Biochemist: The target is the DNA repair protein RadC from Sphingopyxis: MARHLLRPLFEDGRETLLLAGFDAFERLVRLECVDGDATGRCVIPTRSWRTLLDGGIATVIMAHNHPSGIALPSDTDIGTTHNAALFLRTLGVDLVDHLIFVADGHFSFRTAEML

The starting design is a 65-residue minibinder: MKKEEKKRNEKIKKLRKYAILLLDFMDKKSDDVYIDVSVLYIILLFLLINGGDPDKIKKIAKKIA

Modelled complex:
Amino acid sequence: MARHLLRPLFEDGRETLLLAGFDAFERLVRLECVDGDATGRCVIPTRSWRTLLDGGIATVIMAHNHPSGIALPSDTDIGTTHNAALFLRTLGVDLVDHLIFVADGHFSFRTAEML
Amino acid sequence: MKKEEKKRNEKIKKLRKYAILLLDFMDKKSDDVYIDVSVLYIILLFLLINGGDPDKIKKIAKKIA
Repeated sequence: MARHLLRPLFEDGRETLLLAGFDAFERLVRLECVDGDATGRCVIPTRSWRTLLDGGIATVIMAHNHPSGIALPSDTDIGTTHNAALFLRTLGVDLVDHLIFVADGHFSFRTAEML
Repeated sequence: MKKEEKKRNEKIKKLRKYAILLLDFMDKKSDDVYIDVSVLYIILLFLLINGGDPDKIKKIAKKIA
């Protein structure tokens, strides 16, 4: 599952965000890594969206970590996720899930029915 | 049926092209340019309605910001 593919990529104590783009055959063809800013906001730079979309992708999984150890999404996480899903859907791309990793667990937007 | 699917696919292809052009334009201003995807979504939705005019993109972005 995508959880097992992406979790190992979050081994430092710094907040980071990943955009994983998959083609129609579920092969990972784009991976964009974004550092969170000092305020904890997950602001994806224009270059990351451009690079992600250039790959002929069909689906996307978003992932980031909370160094705090609290897996629950913030209001900003929720809003950003829904807006990203709408943006990608306009372009024919499905945002399958948004995963939040902590040291001993995770949160899934799809499992929580928030996607 | 085939005709409708082809038309929808061409529209999506066109929208992807406009999205990449917009993102590329914004990226050329600075390596650290950030755009909230909610703004991108609204611009792209308006482009779909209005036939994809770059000047209209700028007007919509100013209005929403």

How does it sit?

Structural biologist: It finds no convincing placement on RadC. All structures and outcomes here are computed, and none has been tested experimentally. Each candidate is compared with the parent sequence, the best design so far.

Biochemist: Take the binder substitutions Y41W and L44N, in helix 2. Is this candidate a downgrade?

Structural biologist: No, the prediction is essentially a lateral move. The binder remains unplaced, so neither is kept.

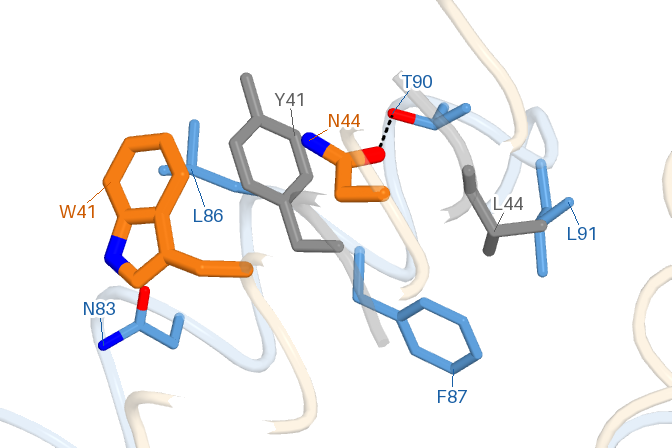
Y41W and L44N near target F87 and T90, with old side chains gray, new ones orange and target residues blue. The close-ups each come from a single predicted structure, whose polar contacts are dashed; a bond that most other predictions lack is treated as absent in the text.

Biochemist: Next come M26I in helix 1 and V33A in the loop, neither with established contacts. Weaker or stronger?

Structural biologist: Much stronger, the prediction suggests, and this becomes the parent sequence. The binder now docks, with I26 against target T46 and the A33 backbone hydrogen-bonding to that threonine. A small residue may let the loop approach closely, though credit can't be divided between the substitutions.

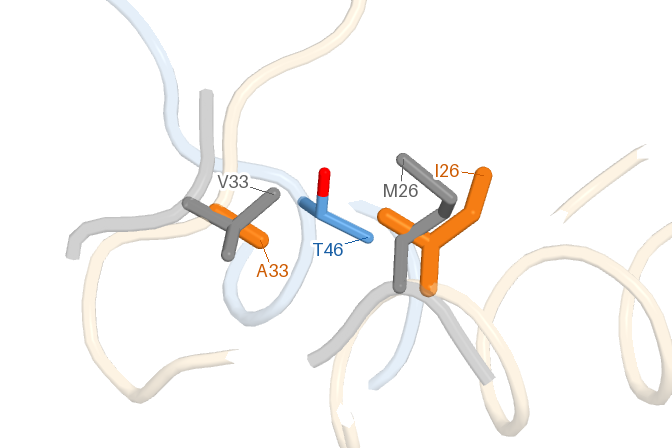
M26I and V33A with target T46.

Biochemist: Helix 1's D24 forms a salt bridge with target R50, and loop residue D36 grazes target N83. Should D24V with D36N be avoided?

Structural biologist: Yes, predicted binding drops sharply. V24 still touches R50 but cannot pair with its charge. Binder D27 picks up a bridge there, apparently without compensating, although D36N may share the blame.

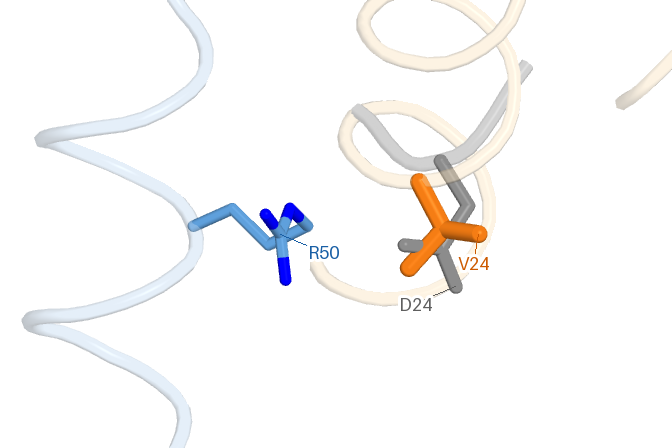
D24V with target R50.

Biochemist: Binder Y41 rests on target L86, F87 and T90. Is Y41L a step down?

Structural biologist: No, it's computed to be about level, and the parent sequence stays. Leucine keeps only the T90 contact, which suggests the aromatic ring is dispensable.

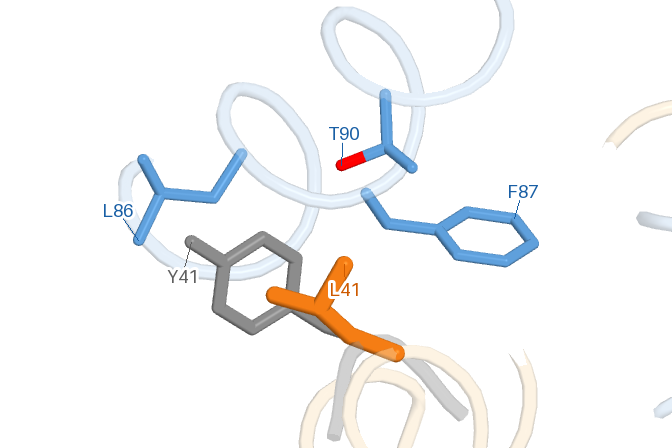
Y41L with target L86, F87 and T90.

Biochemist: In the binder's loop, D31 brushes target R47 and A33 bonds to target T46. Does D31N with A33F weaken or strengthen binding?

Structural biologist: It weakens it greatly in the model. N31 has no stable contact, and F33 loses the hydrogen bonds. The ring may push the backbone away, but a charge is removed too.

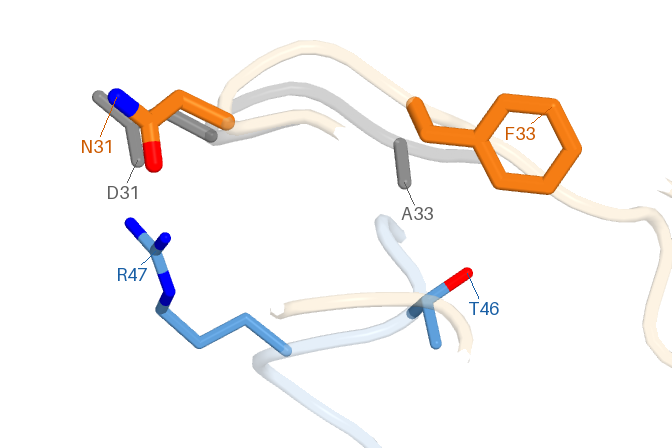
D31N and A33F with target T46 and R47.

Biochemist: Binder L44 shares target F87 with Y41. Should we avoid Y41M with L44E?

Structural biologist: Yes, expected binding falls steeply, and the binder loses its defined position. Putting a charge against a hydrophobic patch is a plausible cause, though it isn't tried alone.

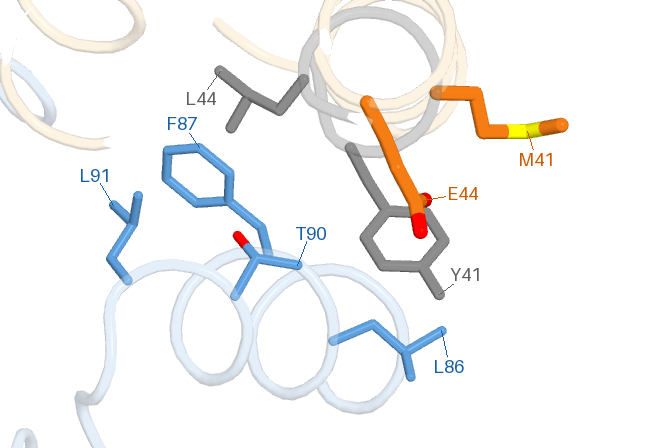
Y41M and L44E laid onto the earlier design's pose, near target L86, F87, T90 and L91.

Biochemist: A19, in helix 1, touches target L91. Is A19M a downgrade?

Structural biologist: Yes, a predicted downgrade. Methionine reaches target F87 instead, while binder L15 and Y41 lose target T90. The extra length probably shifts how the helices sit.

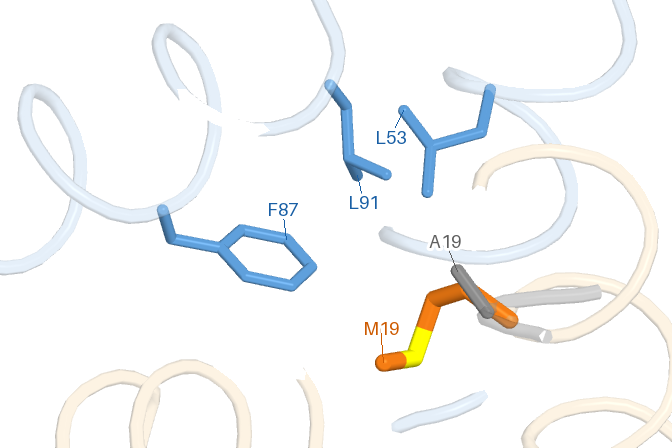
A19M with target L53, F87 and L91.

Biochemist: Loop residue I35 only skims target T46. Is the I35T candidate a weaker or stronger partner?

Structural biologist: Far weaker, by prediction. T35 hydrogen-bonds to target I44 and T46 and touches W49, yet binder L15 and R16 lose packing on target T90 and L91. The local gains may cost helix 1 its fit.

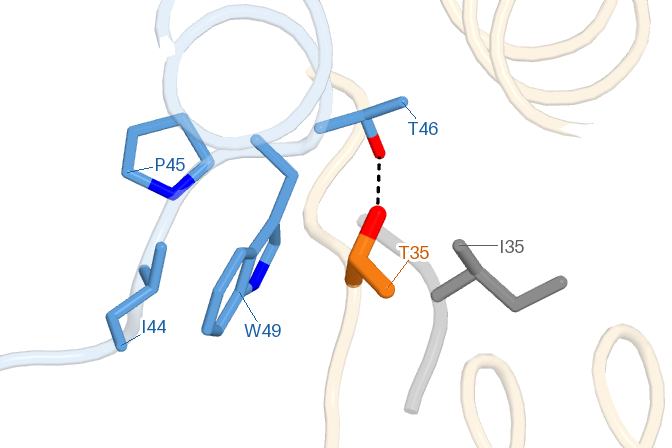
I35T with target I44, P45, T46 and W49.

Biochemist: Helix 1's I12 lies against target L91 and G92. Should I12Y be avoided?

Structural biologist: Yes, modelled binding drops a long way. Tyrosine also reaches target T90, but binder L15 loses it, so the ring may crowd its neighbor.

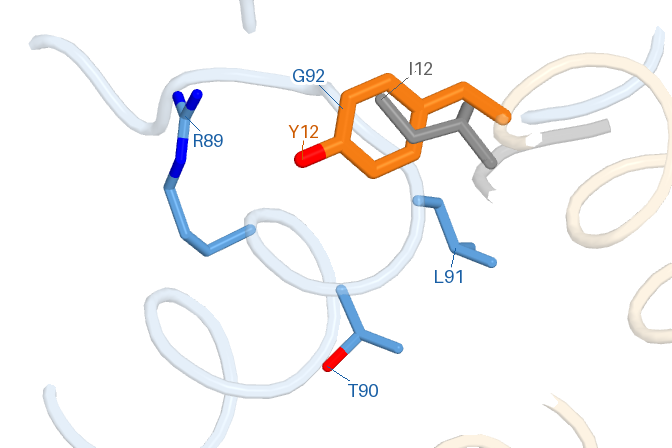
I12Y with target T90, L91 and G92.

Biochemist: Binder I26 and A33 both meet target T46. Is I26V with A33N a downgrade?

Structural biologist: Yes, a large predicted one, with no dependable docking. Shortening one side chain and enlarging the other may spoil a snug fit around the threonine.

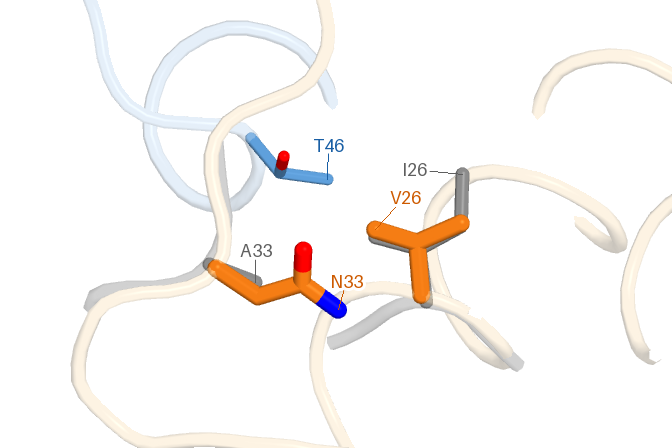
I26V and A33N with target T46.

Biochemist: What about L44V alone, where the binder's leucine contacts target F87? Weaker or stronger?

Structural biologist: Much weaker, it appears from the model, which can no longer place the binder. Valine is shorter and less suited to helices, so being hydrophobic seems insufficient.

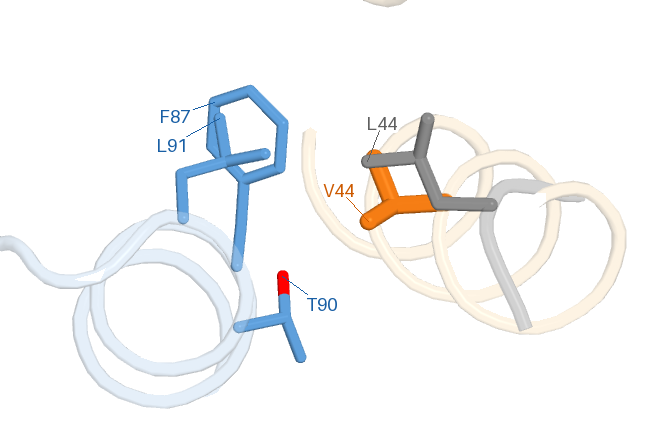
L44V with target F87, T90 and L91.

Biochemist: Helix 1's R16 leans on target L91 and hydrogen-bonds to the target backbone there and at I57. Should R16L, together with I35M beside target T46, be avoided?

Structural biologist: Yes, predicted binding collapses and the placement becomes uncertain. Leucine cannot make arginine's side-chain hydrogen bonds, though I35M could also contribute.

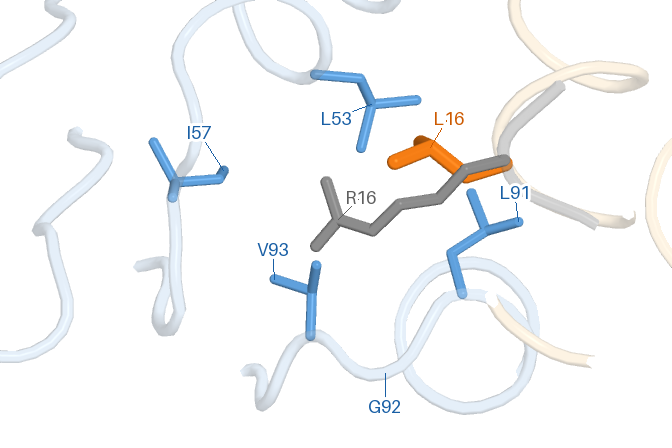
R16L with target L53, I57 and L91.

Biochemist: Binder L23 contacts target T46, W49 and R50, beside the D24 salt bridge. Is L23M with D24Q a step down?

Structural biologist: Yes, a long step down in the prediction, leaving no reliable pose. Both candidates that remove D24's charge fare poorly, suggesting it matters, but each carries a second substitution.

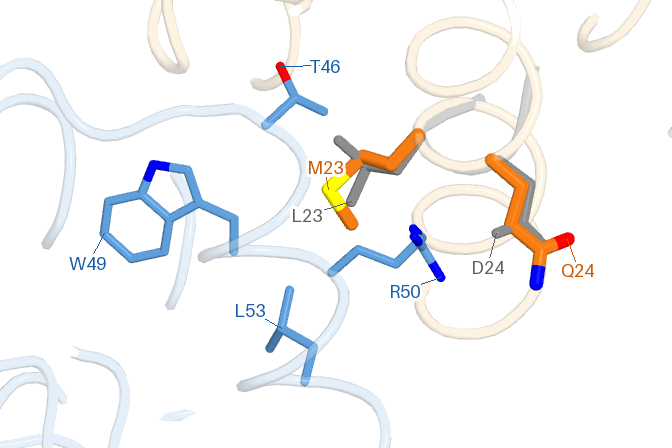
L23M and D24Q with target T46, W49 and R50.

Biochemist: Back to binder I12, on target L91 and G92. Is I12M weaker or stronger?

Structural biologist: Far weaker, as computed, and the binder no longer settles. Taken with the tyrosine result, this suggests isoleucine's compact, branched shape suits the spot.

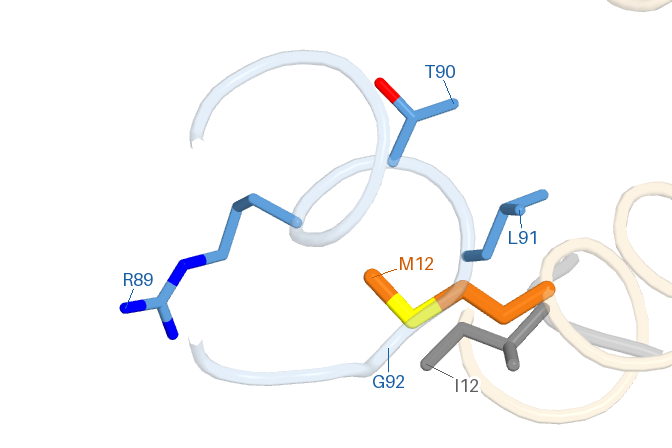
I12M with target T90, L91 and G92.

Biochemist: I20, in helix 1, sits against target R50. Should I20F be avoided?

Structural biologist: No, it boosts predicted binding substantially and joins M26I and V33A in the parent sequence. F20 lies on target L53 and D54. Its broad ring probably covers that helical surface well enough to outweigh binder R16 losing target I57, and binder L23 losing T46 and W49.

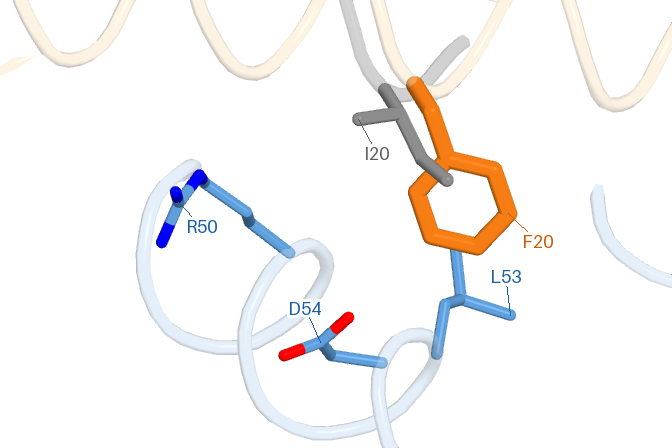
I20F with target R50, L53 and D54.

Biochemist: Loop residue Y34 spans target V43, I44 and P45. Is Y34V a downgrade?

Structural biologist: No, the model has it roughly even, so Y34 stays. Valine keeps only V43, implying that the ring's wider coverage adds little.

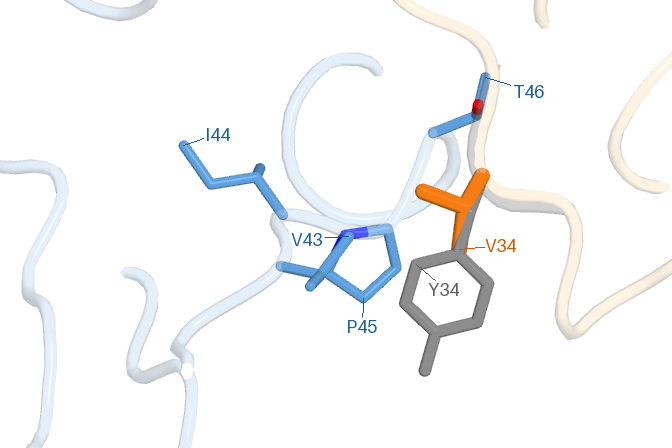
Y34V with target V43, I44 and P45.

Biochemist: Helix 1's L15 rests on target T90. Does L15N make a weaker or stronger partner?

Structural biologist: A much weaker one is predicted. Asparagine keeps the contact and adds a hydrogen bond to T90's backbone, but binder A33 and I35 each lose a bond to target T46. A polar group here may disturb the overall seating.

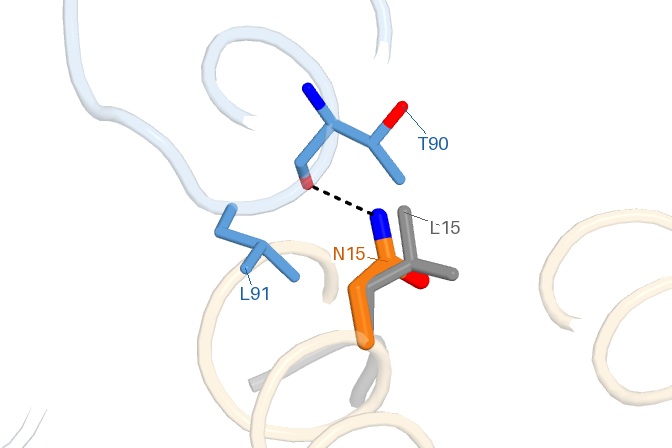
L15N with target T90 and L91.

Biochemist: S38, in helix 2, just brushes target N83. Should S38R be avoided?

Structural biologist: Yes, expected binding falls sharply. Arginine presses on N83, while binder F20 loses target L53 and binder I35 loses its T46 bond. The added bulk may tilt the binder.

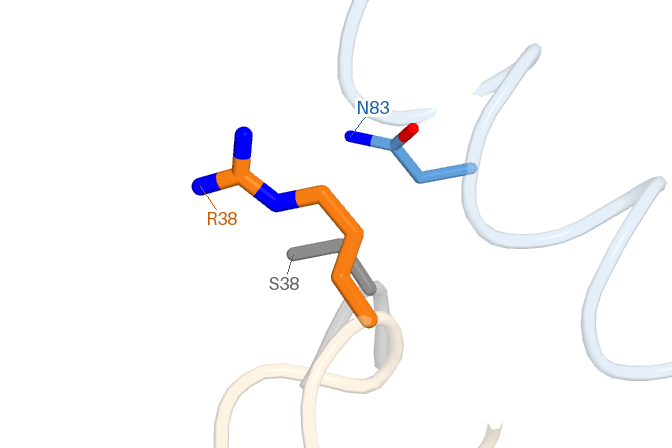
S38R with target N83.

Biochemist: Binder Y41 still covers target L86, F87 and T90. Is Y41A a downgrade?

Structural biologist: Yes, a large one in the model. Alanine scarcely reaches F87 and T90, and binder I12 and F20 also lose contacts. Since leucine is tolerated in the earlier parent sequence, the position seems to need hydrophobic bulk.

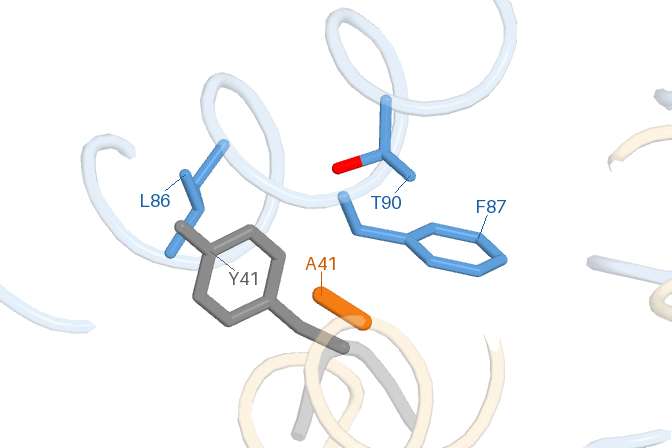
Y41A with target L86, F87 and T90.

Biochemist: Which design comes out best overall?

Structural biologist: The one carrying I20F, M26I and V33A, predicted to be far better than the start, with a confidently modelled interface: MKKEEKKRNEKIKKLRKYAFLLLDFIDKKSDDAYIDVSVLYIILLFLLINGGDPDKIKKIAKKIA

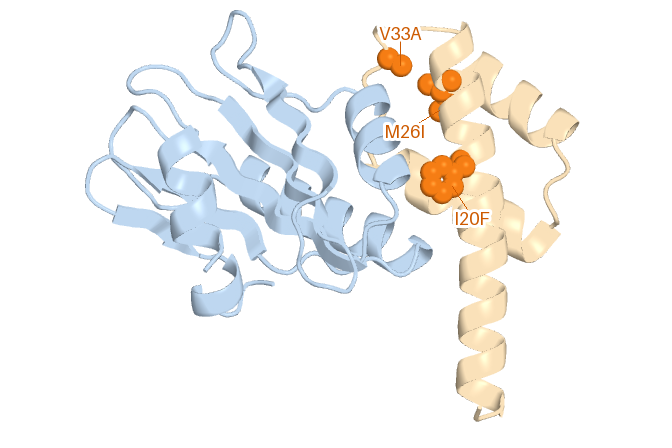
The final complex, with the target pale blue, the binder pale orange and side chains that differ from the start as orange spheres.

Biochemist: So what does this target want from a binder?

Structural biologist: The predictions favor hydrophobic cover over target F87, T90 and L91. The binder supplies it with isoleucine at 12, leucine at 15 and 44, a small alanine at 19 and a sizeable side chain at 41, while R16 bonds to the target's L91 backbone.

On the target's other contacted helix, they favor the binder's F20 ring over L53 and D54, with acidic D24 and D27 pairing with target R50 and R47. Around target T46, they favor binder I26 together with a small residue at 33, where the loop backbone makes hydrogen bonds. Binder position 34 seems more forgiving.

They argue against extra bulk at binder positions 12, 19 and 38, polar replacements at 15 and 35, and cutting back to alanine at 41 or valine at 44. Removing D24's charge or enlarging A33 also looks risky, though that evidence comes from paired substitutions. A new local contact is a poor guide when it costs contacts elsewhere.